# Fitting a Helical Minibinder to the Strands of a DUF1508 Protein

A glutamate lies among aromatic and aliphatic side chains on the β-strands of the target, a DUF1508 domain-containing protein from Roseobacteraceae. A 74-residue minibinder covers this surface. All structures here are predicted, and every verdict on binding is computed from them rather than measured.

Target sequence, possibly one domain of the protein: MDGAAKVVDSSLSQAVYVDGFVFDVFIYRLDGDATWTLEVVDEVGGAHIWTTDFASDLDALAAAQTAIRKVGPVAFMSDDGEPTAS

Starting binder: NLSEEEIRRISDKLVEKLAKYYPKYPSSTIEKIVDAFIRGDEEELAKILSPRDFAKITLFLKRMFRYEKKRIQQ

The two are predicted to dock like this:
Amino acid sequence: MDGAAKVVDSSLSQAVYVDGFVFDVFIYRLDGDATWTLEVVDEVGGAHIWTTDFASDLDALAAAQTAIRKVGPVAFMSDDGEPTAS
Amino acid sequence: NLSEEEIRRISDKLVEKLAKYYPKYPSSTIEKIVDAFIRGDEEELAKILSPRDFAKITLFLKRMFRYEKKRIQQ
């Protein structure tokens, strides 16, 4: 439909491996946006969507890696909640 | 490939997840969005959602549907 915004995927979107667990990191923006959206799906299908936007796709990737490693992959997957910033 | 019961279980899970990440929408609207998504009714989705939310929400629901399908069929 003509009303749908176009999605621009970042080339930084990737599977991230931490302690043998796989996390699918999706980094995208809508066409015309200046900031990037970060979504992570863990290997058991848990969704983790950041409410904050990122100035660069590199910042978004770093945020995903930091969150998973700081919390720990098992604890991250147990938190079925949205990681709020900070 | 999916039974009606499996689709209903996936639908209920999608409603739960969408409501969590998009609290600006009332519960009844969340249910309409997921129902339209499951039926592939893009015209109804476009009536409910802004172009931005249409793009973000349909992408989110496609990913979650795939993962929930895998969970149920394991």
């Amino acid at each position: 439909m003509d009303g749908a915004a176009k999605v621009v995927d970042s080339s930084l979107s990737q599977a991230v491996y931490v302690d043998g667990f796989v996390f699918d990191v999706f980094i995208y923006r809508l066409d015309g946006d200046a900031t990037w959206t970060l979504e992570v799906v863990d290997e058991v299908g848990g969704a983790h969507i950041w409410t904050t936007d990122f100035a660069s796709d590199l910042d978004a990737l770093a945020a995903a890696q930091t969150a998973i490693r700081k919390v720990g992959p098992v604890a991250f997957m147990s938190d079925d909640g949205e990681p709020t910033a900070s | 490939n999916l039974s009606e019961e499996e689709i209903r279980r996936i639908s209920d899970k999608l409603v739960e997840k969408l409501a969590k990440y998009y609290p600006k929408y009332p519960s009844s609207t969340i249910e309409k969005i997921v129902d339209a998504f499951i039926r592939g009714d893009e015209e109804e989705l476009a009536k409910i959602l802004s172009p931005r939310d249409f793009a973000k929400i349909t992408l989110f629901l496609k990913r979650m549907f795939r993962y929930e399908k895998k969970r149920i069929q394991q």

Binder helix 4 lies across the strands, where its Arg63 forms a salt bridge with that glutamate, target Glu39. Binder helix 1 reaches target Ala47, Ile49 and Asp80. Each mutant of the binder is compared with the baseline, the best design so far, and its edits are carried forward only if it scores higher.

## Helix 1 and the Ala47–Ile49 strand

Y21N scores above the starting design and becomes the baseline. Binder Tyr21 rests on target Ala47 and Ile49 and hydrogen-bonds to the Ala47 backbone. Asn21 keeps only the Ile49 contact, but binder Tyr22 now settles against Ile49 too. The smaller side chain may let its neighbour approach the strand.

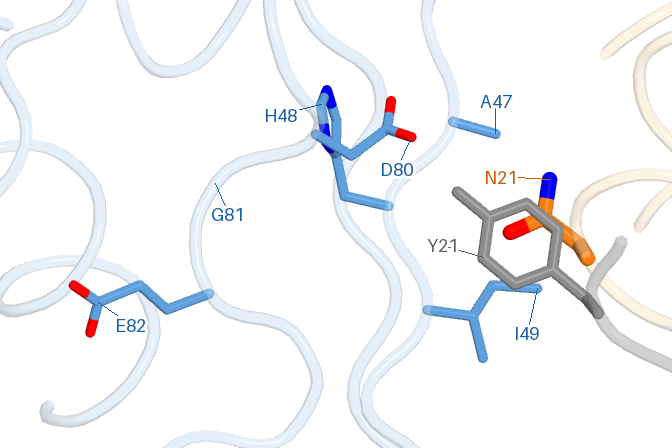
Y21N is shown with the old side chain in gray, the new one in orange, and target residues including Ala47, His48 and Ile49 in blue. Throughout, dashed lines are the polar contacts of just the one model drawn; the text goes by what most predictions agree on, which may be fewer bonds.

## Across the face of the sheet

F54V/A55W/L59F/Y67R scores far below the baseline. Before the edits, binder Phe54 meets target Ala4, binder Ala55 meets target Ala5, and binder Leu59 covers target Val7 and Tyr28. Binder Tyr67 hydrogen-bonds to the target backbone at Glu43 and Gly45. The mutant cannot be placed reliably. Added bulk at 55 and 59 may crowd the interface, though no edit is isolated.

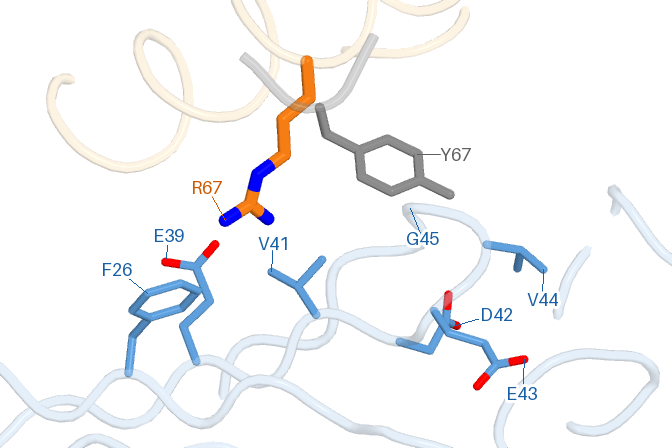
Y67R is shown near target Val41, Glu43, Val44 and Gly45.

E5S/E6Q/N21R/F65Y is predicted to be strongly deleterious, and its binding geometry is uncertain. Of the replaced binder residues, only Asn21 steadily touches the target, at Ile49. A long, charged arginine plausibly fits poorly there.

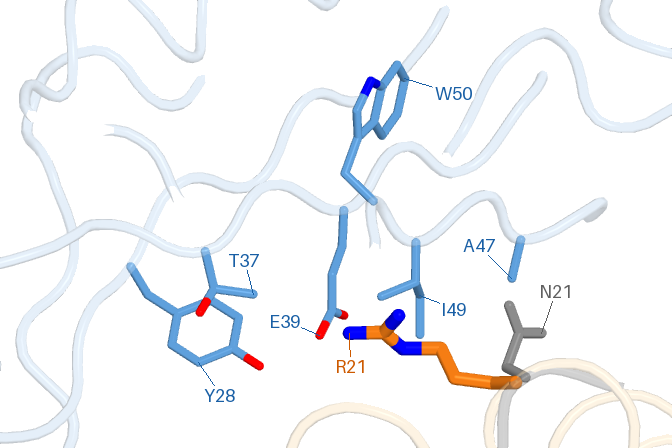
N21R, overlaid on the earlier pose, is shown with target Thr37, Glu39, Ala47 and Ile49.

For K20R/Y22R/R63N, predicted affinity is much lower. In the baseline, binder Lys20 pairs with target Asp80, binder Tyr22 covers target Ile49, and binder Arg63 lies on target Phe26 while pairing with Glu39. No dependable complex emerges for the mutant. Asparagine lacks arginine's reach and charge, but the other edits may share responsibility.

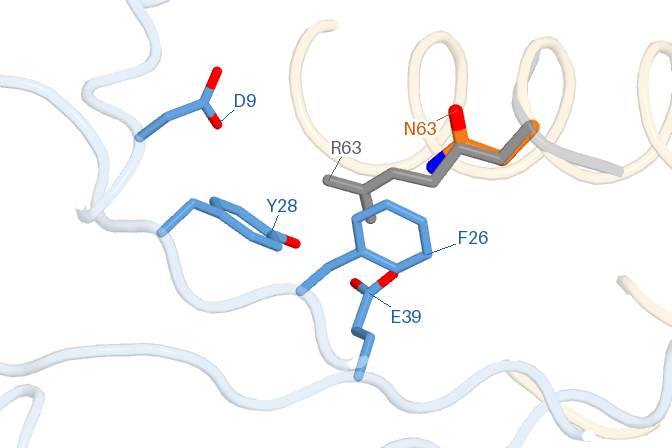
R63N, overlaid on the earlier pose, is shown with target Phe26, Tyr28 and Glu39.

## The Leu30 and Val41 patches

R52D/M64N is predicted to weaken binding. Binder Asp52 still touches target Leu30 but lacks the arginine's salt bridge to target Asp33. Binder Met64 sits against target Val41 and Ala47, whereas Asn64 only grazes the surface.

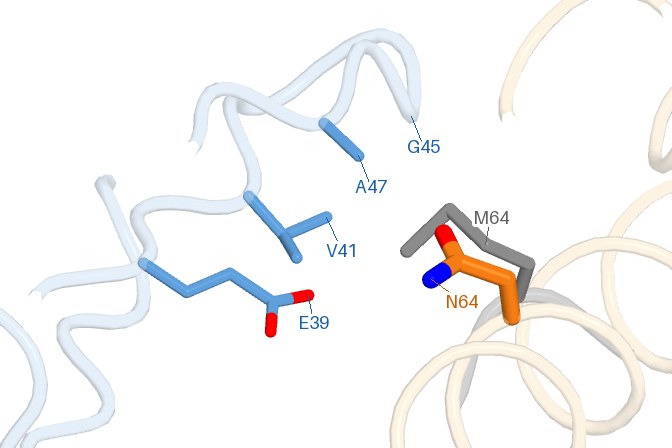
M64N is shown beside target Glu39, Val41, Gly45 and Ala47.

R52D alone also scores below the baseline, so the preceding loss need not come from M64N. The contact with target Leu30 survives, but an acid replaces the partner of target Asp33 and may repel it. Binder Lys20 also loses its salt bridge to target Asp80, and binder Lys56 leaves target Tyr28. A new hydrogen bond from binder Asn21 to the target's Ile49 backbone apparently does not compensate.

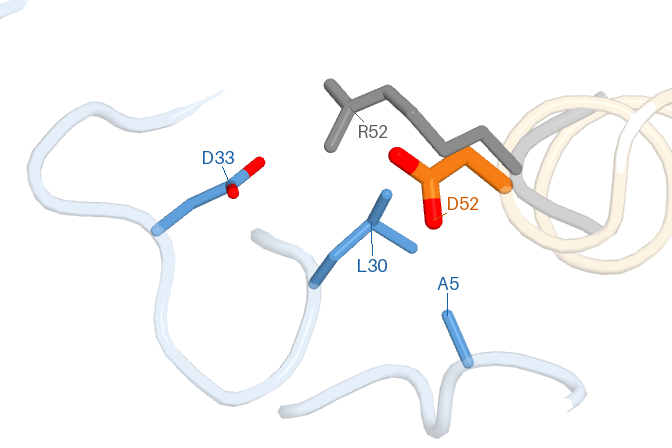
R52D is shown with target Ala5, Leu30 and Asp33.

K17T/P51M/R52I is predicted to weaken binding greatly, leaving no reliable placement. The edits remove binder Lys17, which hydrogen-bonds to the target's Gly45 backbone, and binder Arg52, the partner of target Asp33. Binder Pro51 only brushes the target, but it may help shape the start of helix 4.

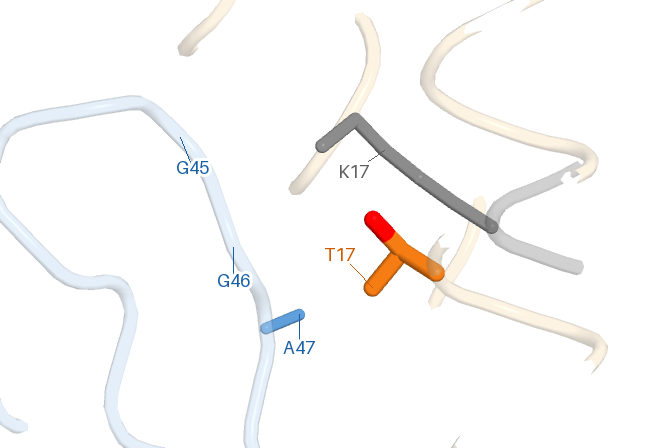
K17T is shown beside target Gly45, Gly46 and Ala47.

With M64Q/R71L, predicted affinity is lower. Binder Gln64 makes only glancing contact where methionine rests on target Val41 and Ala47. Binder Leu71 cannot reproduce the arginine's hydrogen bond to the target's Val44 backbone. Either loss could outweigh the hydrogen bonds gained elsewhere.

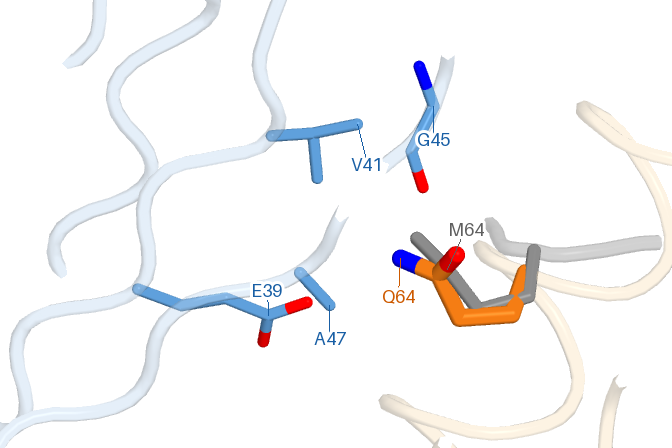
M64Q is shown with target Glu39, Val41, Gly45 and Ala47.

## The periphery

E16K/R66K/E68D is predicted to be beneficial and becomes the baseline. None of these positions touches the target steadily, before or after. Elsewhere, binder Lys20 gains a hydrogen bond to the target backbone at Ala47, and binder Asn21 bonds to it at Ala47 and Ile49. The effect seems indirect, and the contacts do not reveal how it arises.

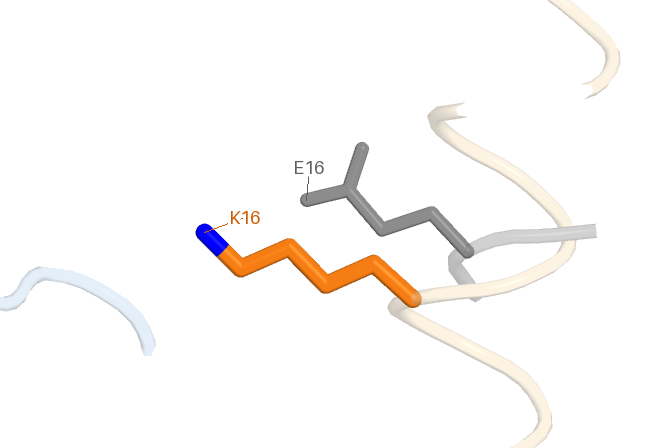
E16K is shown with no target residue near enough to draw.

## Helix 4 over Val7, Thr37 and Glu39

N21T/K56A/F60Y/R63M scores far below the baseline, with no trustworthy model of the complex. It replaces binder Asn21, with its bonds to the target backbone, and binder Lys56, which hydrogen-bonds to target Thr37. It also adds a hydroxyl to binder Phe60, which lies on target Glu39, Ala47 and Ile49, and removes the charge that pairs binder Arg63 with Glu39. These effects cannot be separated here.

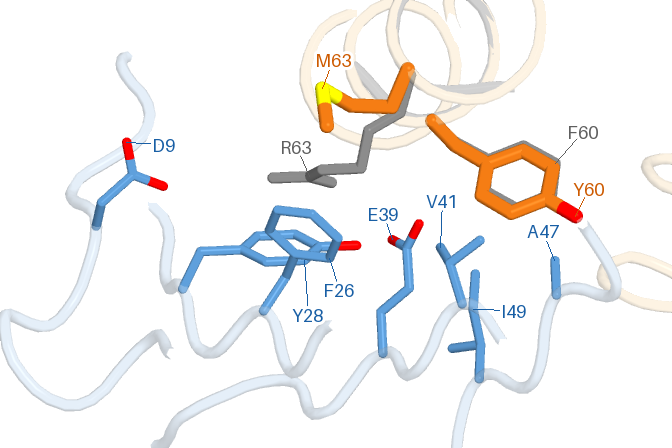
R63M and F60Y, overlaid on the earlier pose, are shown with target Phe26, Glu39, Ala47 and Ile49.

R52D/L59V is predicted to strengthen binding, and both edits enter the baseline. Binder Asp52 again keeps target Leu30 and forfeits the Asp33 salt bridge. Binder Val59 retains target Val7 but releases Tyr28, while binder Lys20 gains a hydrogen bond to target His48. Since R52D alone scores lower, the shorter valine may seat the helix better. However, the baseline has also changed since that comparison, so the credit is uncertain.

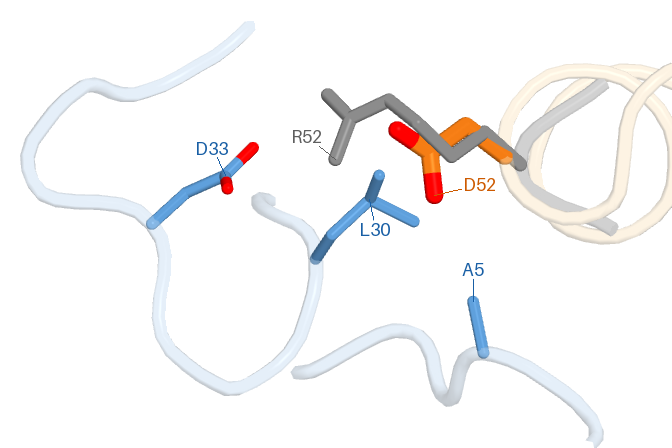
R52D is shown near target Ala5, Leu30 and Asp33.

P51I/K56R/R63Y is predicted to be highly deleterious. The binder adopts a different pose, in which its Ile51 and Arg56 have no lasting contacts and its Tyr63 lies on target Ala5 and Lys6. Losing the links to target Thr37 and Glu39 may let helix 4 slip out of register.

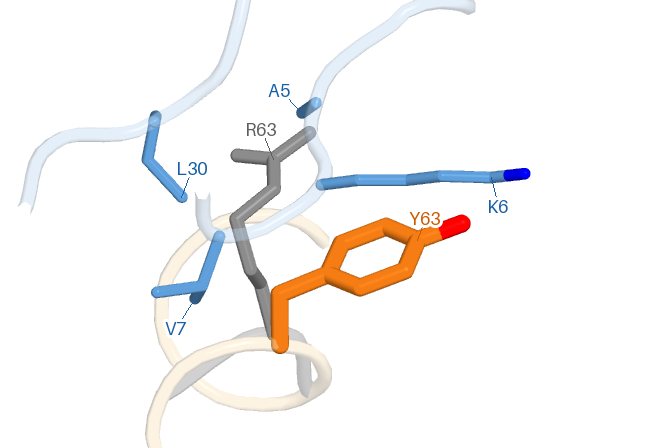
R63Y is shown with target Ala5, Lys6 and Val7, with the old binder overlaid on the new pose.

K13A/V59F gives much lower predicted affinity. Binder position 13 has no steady contact in either form. Binder Phe59 reaches target Tyr28 as well as Val7, yet binder Lys56 loses its bond to target Thr37, and binder Arg63 and Met64 lose packing against target Glu39 and Ala47, respectively. The large ring may prop the helix away from the sheet.

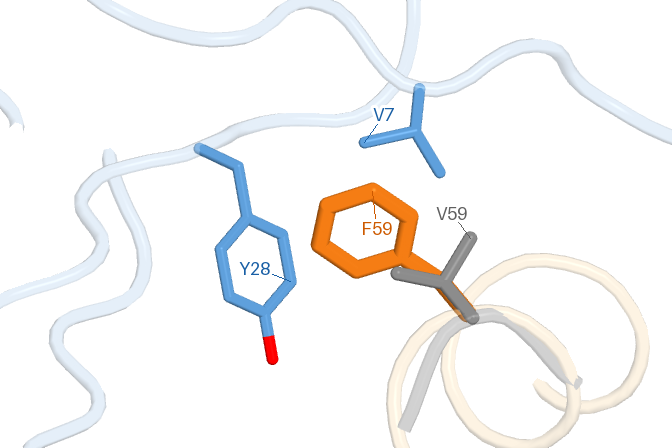
V59F is shown against target Val7 and Tyr28.

## Around the Val41–Ala47 turn

K17N/Y22F/M64I scores below the baseline. Binder Asn17 keeps the bond to the target's Gly45 backbone and adds one at Ala47, while binder Phe22 and Ile64 keep their predecessors' partners. These local contacts do not explain the decline, although binder Lys56 again loses its bond to target Thr37.

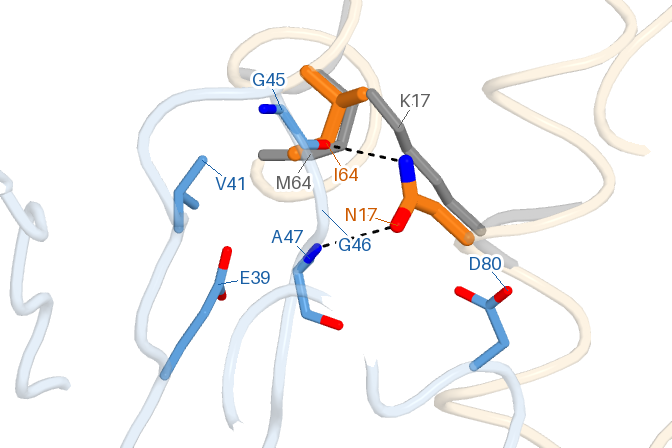
M64I and K17N are shown with target Val41, Gly45 and Ala47.

For S28E/A46K/M64N/R71L, predicted affinity is higher, and this mutant becomes the baseline. Binder positions 28 and 46 make no steady contact, and binder Leu71 rests on target Val44 just as the arginine does. Binder Asn64 trades methionine's packing for a hydrogen bond to target Glu39. That bond is absent from R52D/M64N, suggesting that the value of Asn64 depends on its surroundings.

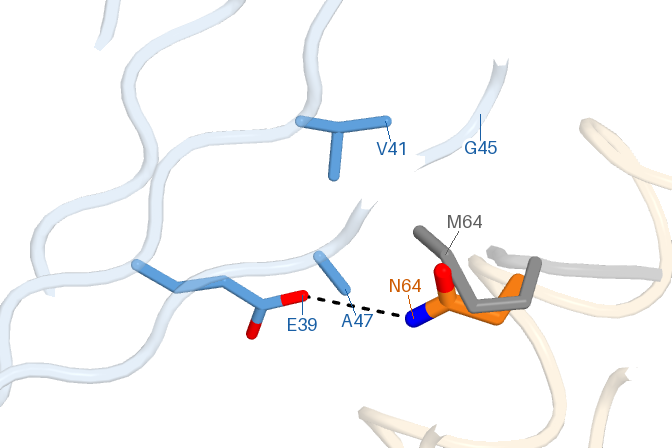
M64N is shown among target Glu39, Val41, Gly45 and Ala47.

## Thr37 and the neighbouring strand

K56A is predicted to weaken binding severely, and the mutant has no well-defined position on the target. Binder Lys56 lies against target Leu30 and hydrogen-bonds to target Thr37. Alanine offers neither the long aliphatic chain nor the terminal amine, which probably explains why one edit costs so much.

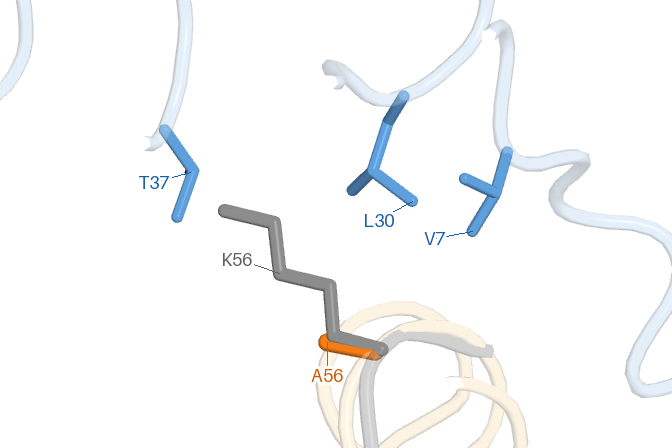
K56A, overlaid on the earlier pose, is shown with target Val7, Leu30 and Thr37.

E4I/N21R/F65Y/K66R scores far below the baseline and yields no convincing complex. Among the replaced binder residues, only Asn21 has steady contacts, bonding to the target backbone at Ala47 and Ile49. Arginine is again the likely cause, although N21R never appears without F65Y.

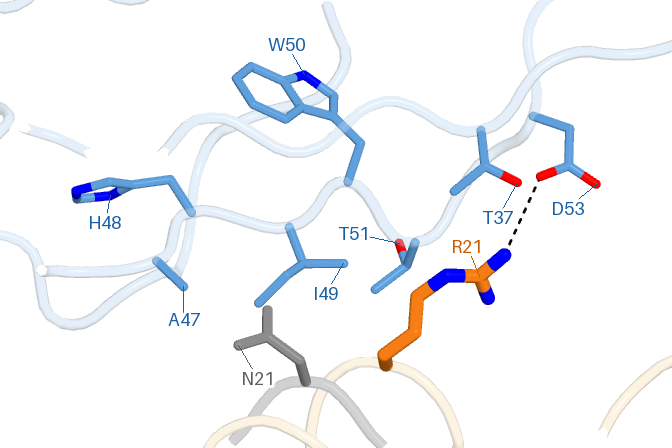
N21R is shown near target Ala47, His48, Ile49 and Trp50.

## The whole interface

The best design carries E16K/Y21N/S28E/A46K/R52D/L59V/M64N/R66K/E68D/R71L. It scores far above the start, and its interface is predicted with confidence.

Final binder: NLSEEEIRRISDKLVKKLAKNYPKYPSETIEKIVDAFIRGDEEELKKILSPDDFAKITVFLKRNFKYDKKLIQQ

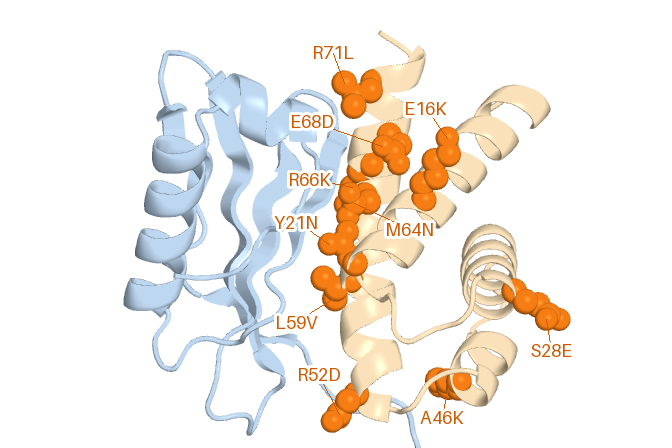
The final complex is shown with the target in pale blue, the binder in pale orange, and side chains that differ from the start as orange spheres.

The predictions favor a helix that lies across the target's strands with side chains that both pack and make polar bonds. Binder Lys56, against target Leu30 and Thr37, has the clearest support. Binder Arg63, against target Phe26 and Glu39, appears similarly important, though it is only ever changed alongside other residues. The binder's aromatic residues flank it, with Phe60 on target Ala47 and Ile49, and Tyr67 on target Asp24, Phe26 and Val41.

Elsewhere on the binder, the predictions favor compact side chains: alanine at 55, valine at 59, and asparagine at 21 to bond with the target backbone, supported by Lys17, Lys20 and Tyr22. Asp52 and Asn64 appear in improved designs only in particular combinations. The changes they argue against are shortening Lys56, replacing Arg63, putting arginine at 21 and placing a bulky ring at 59.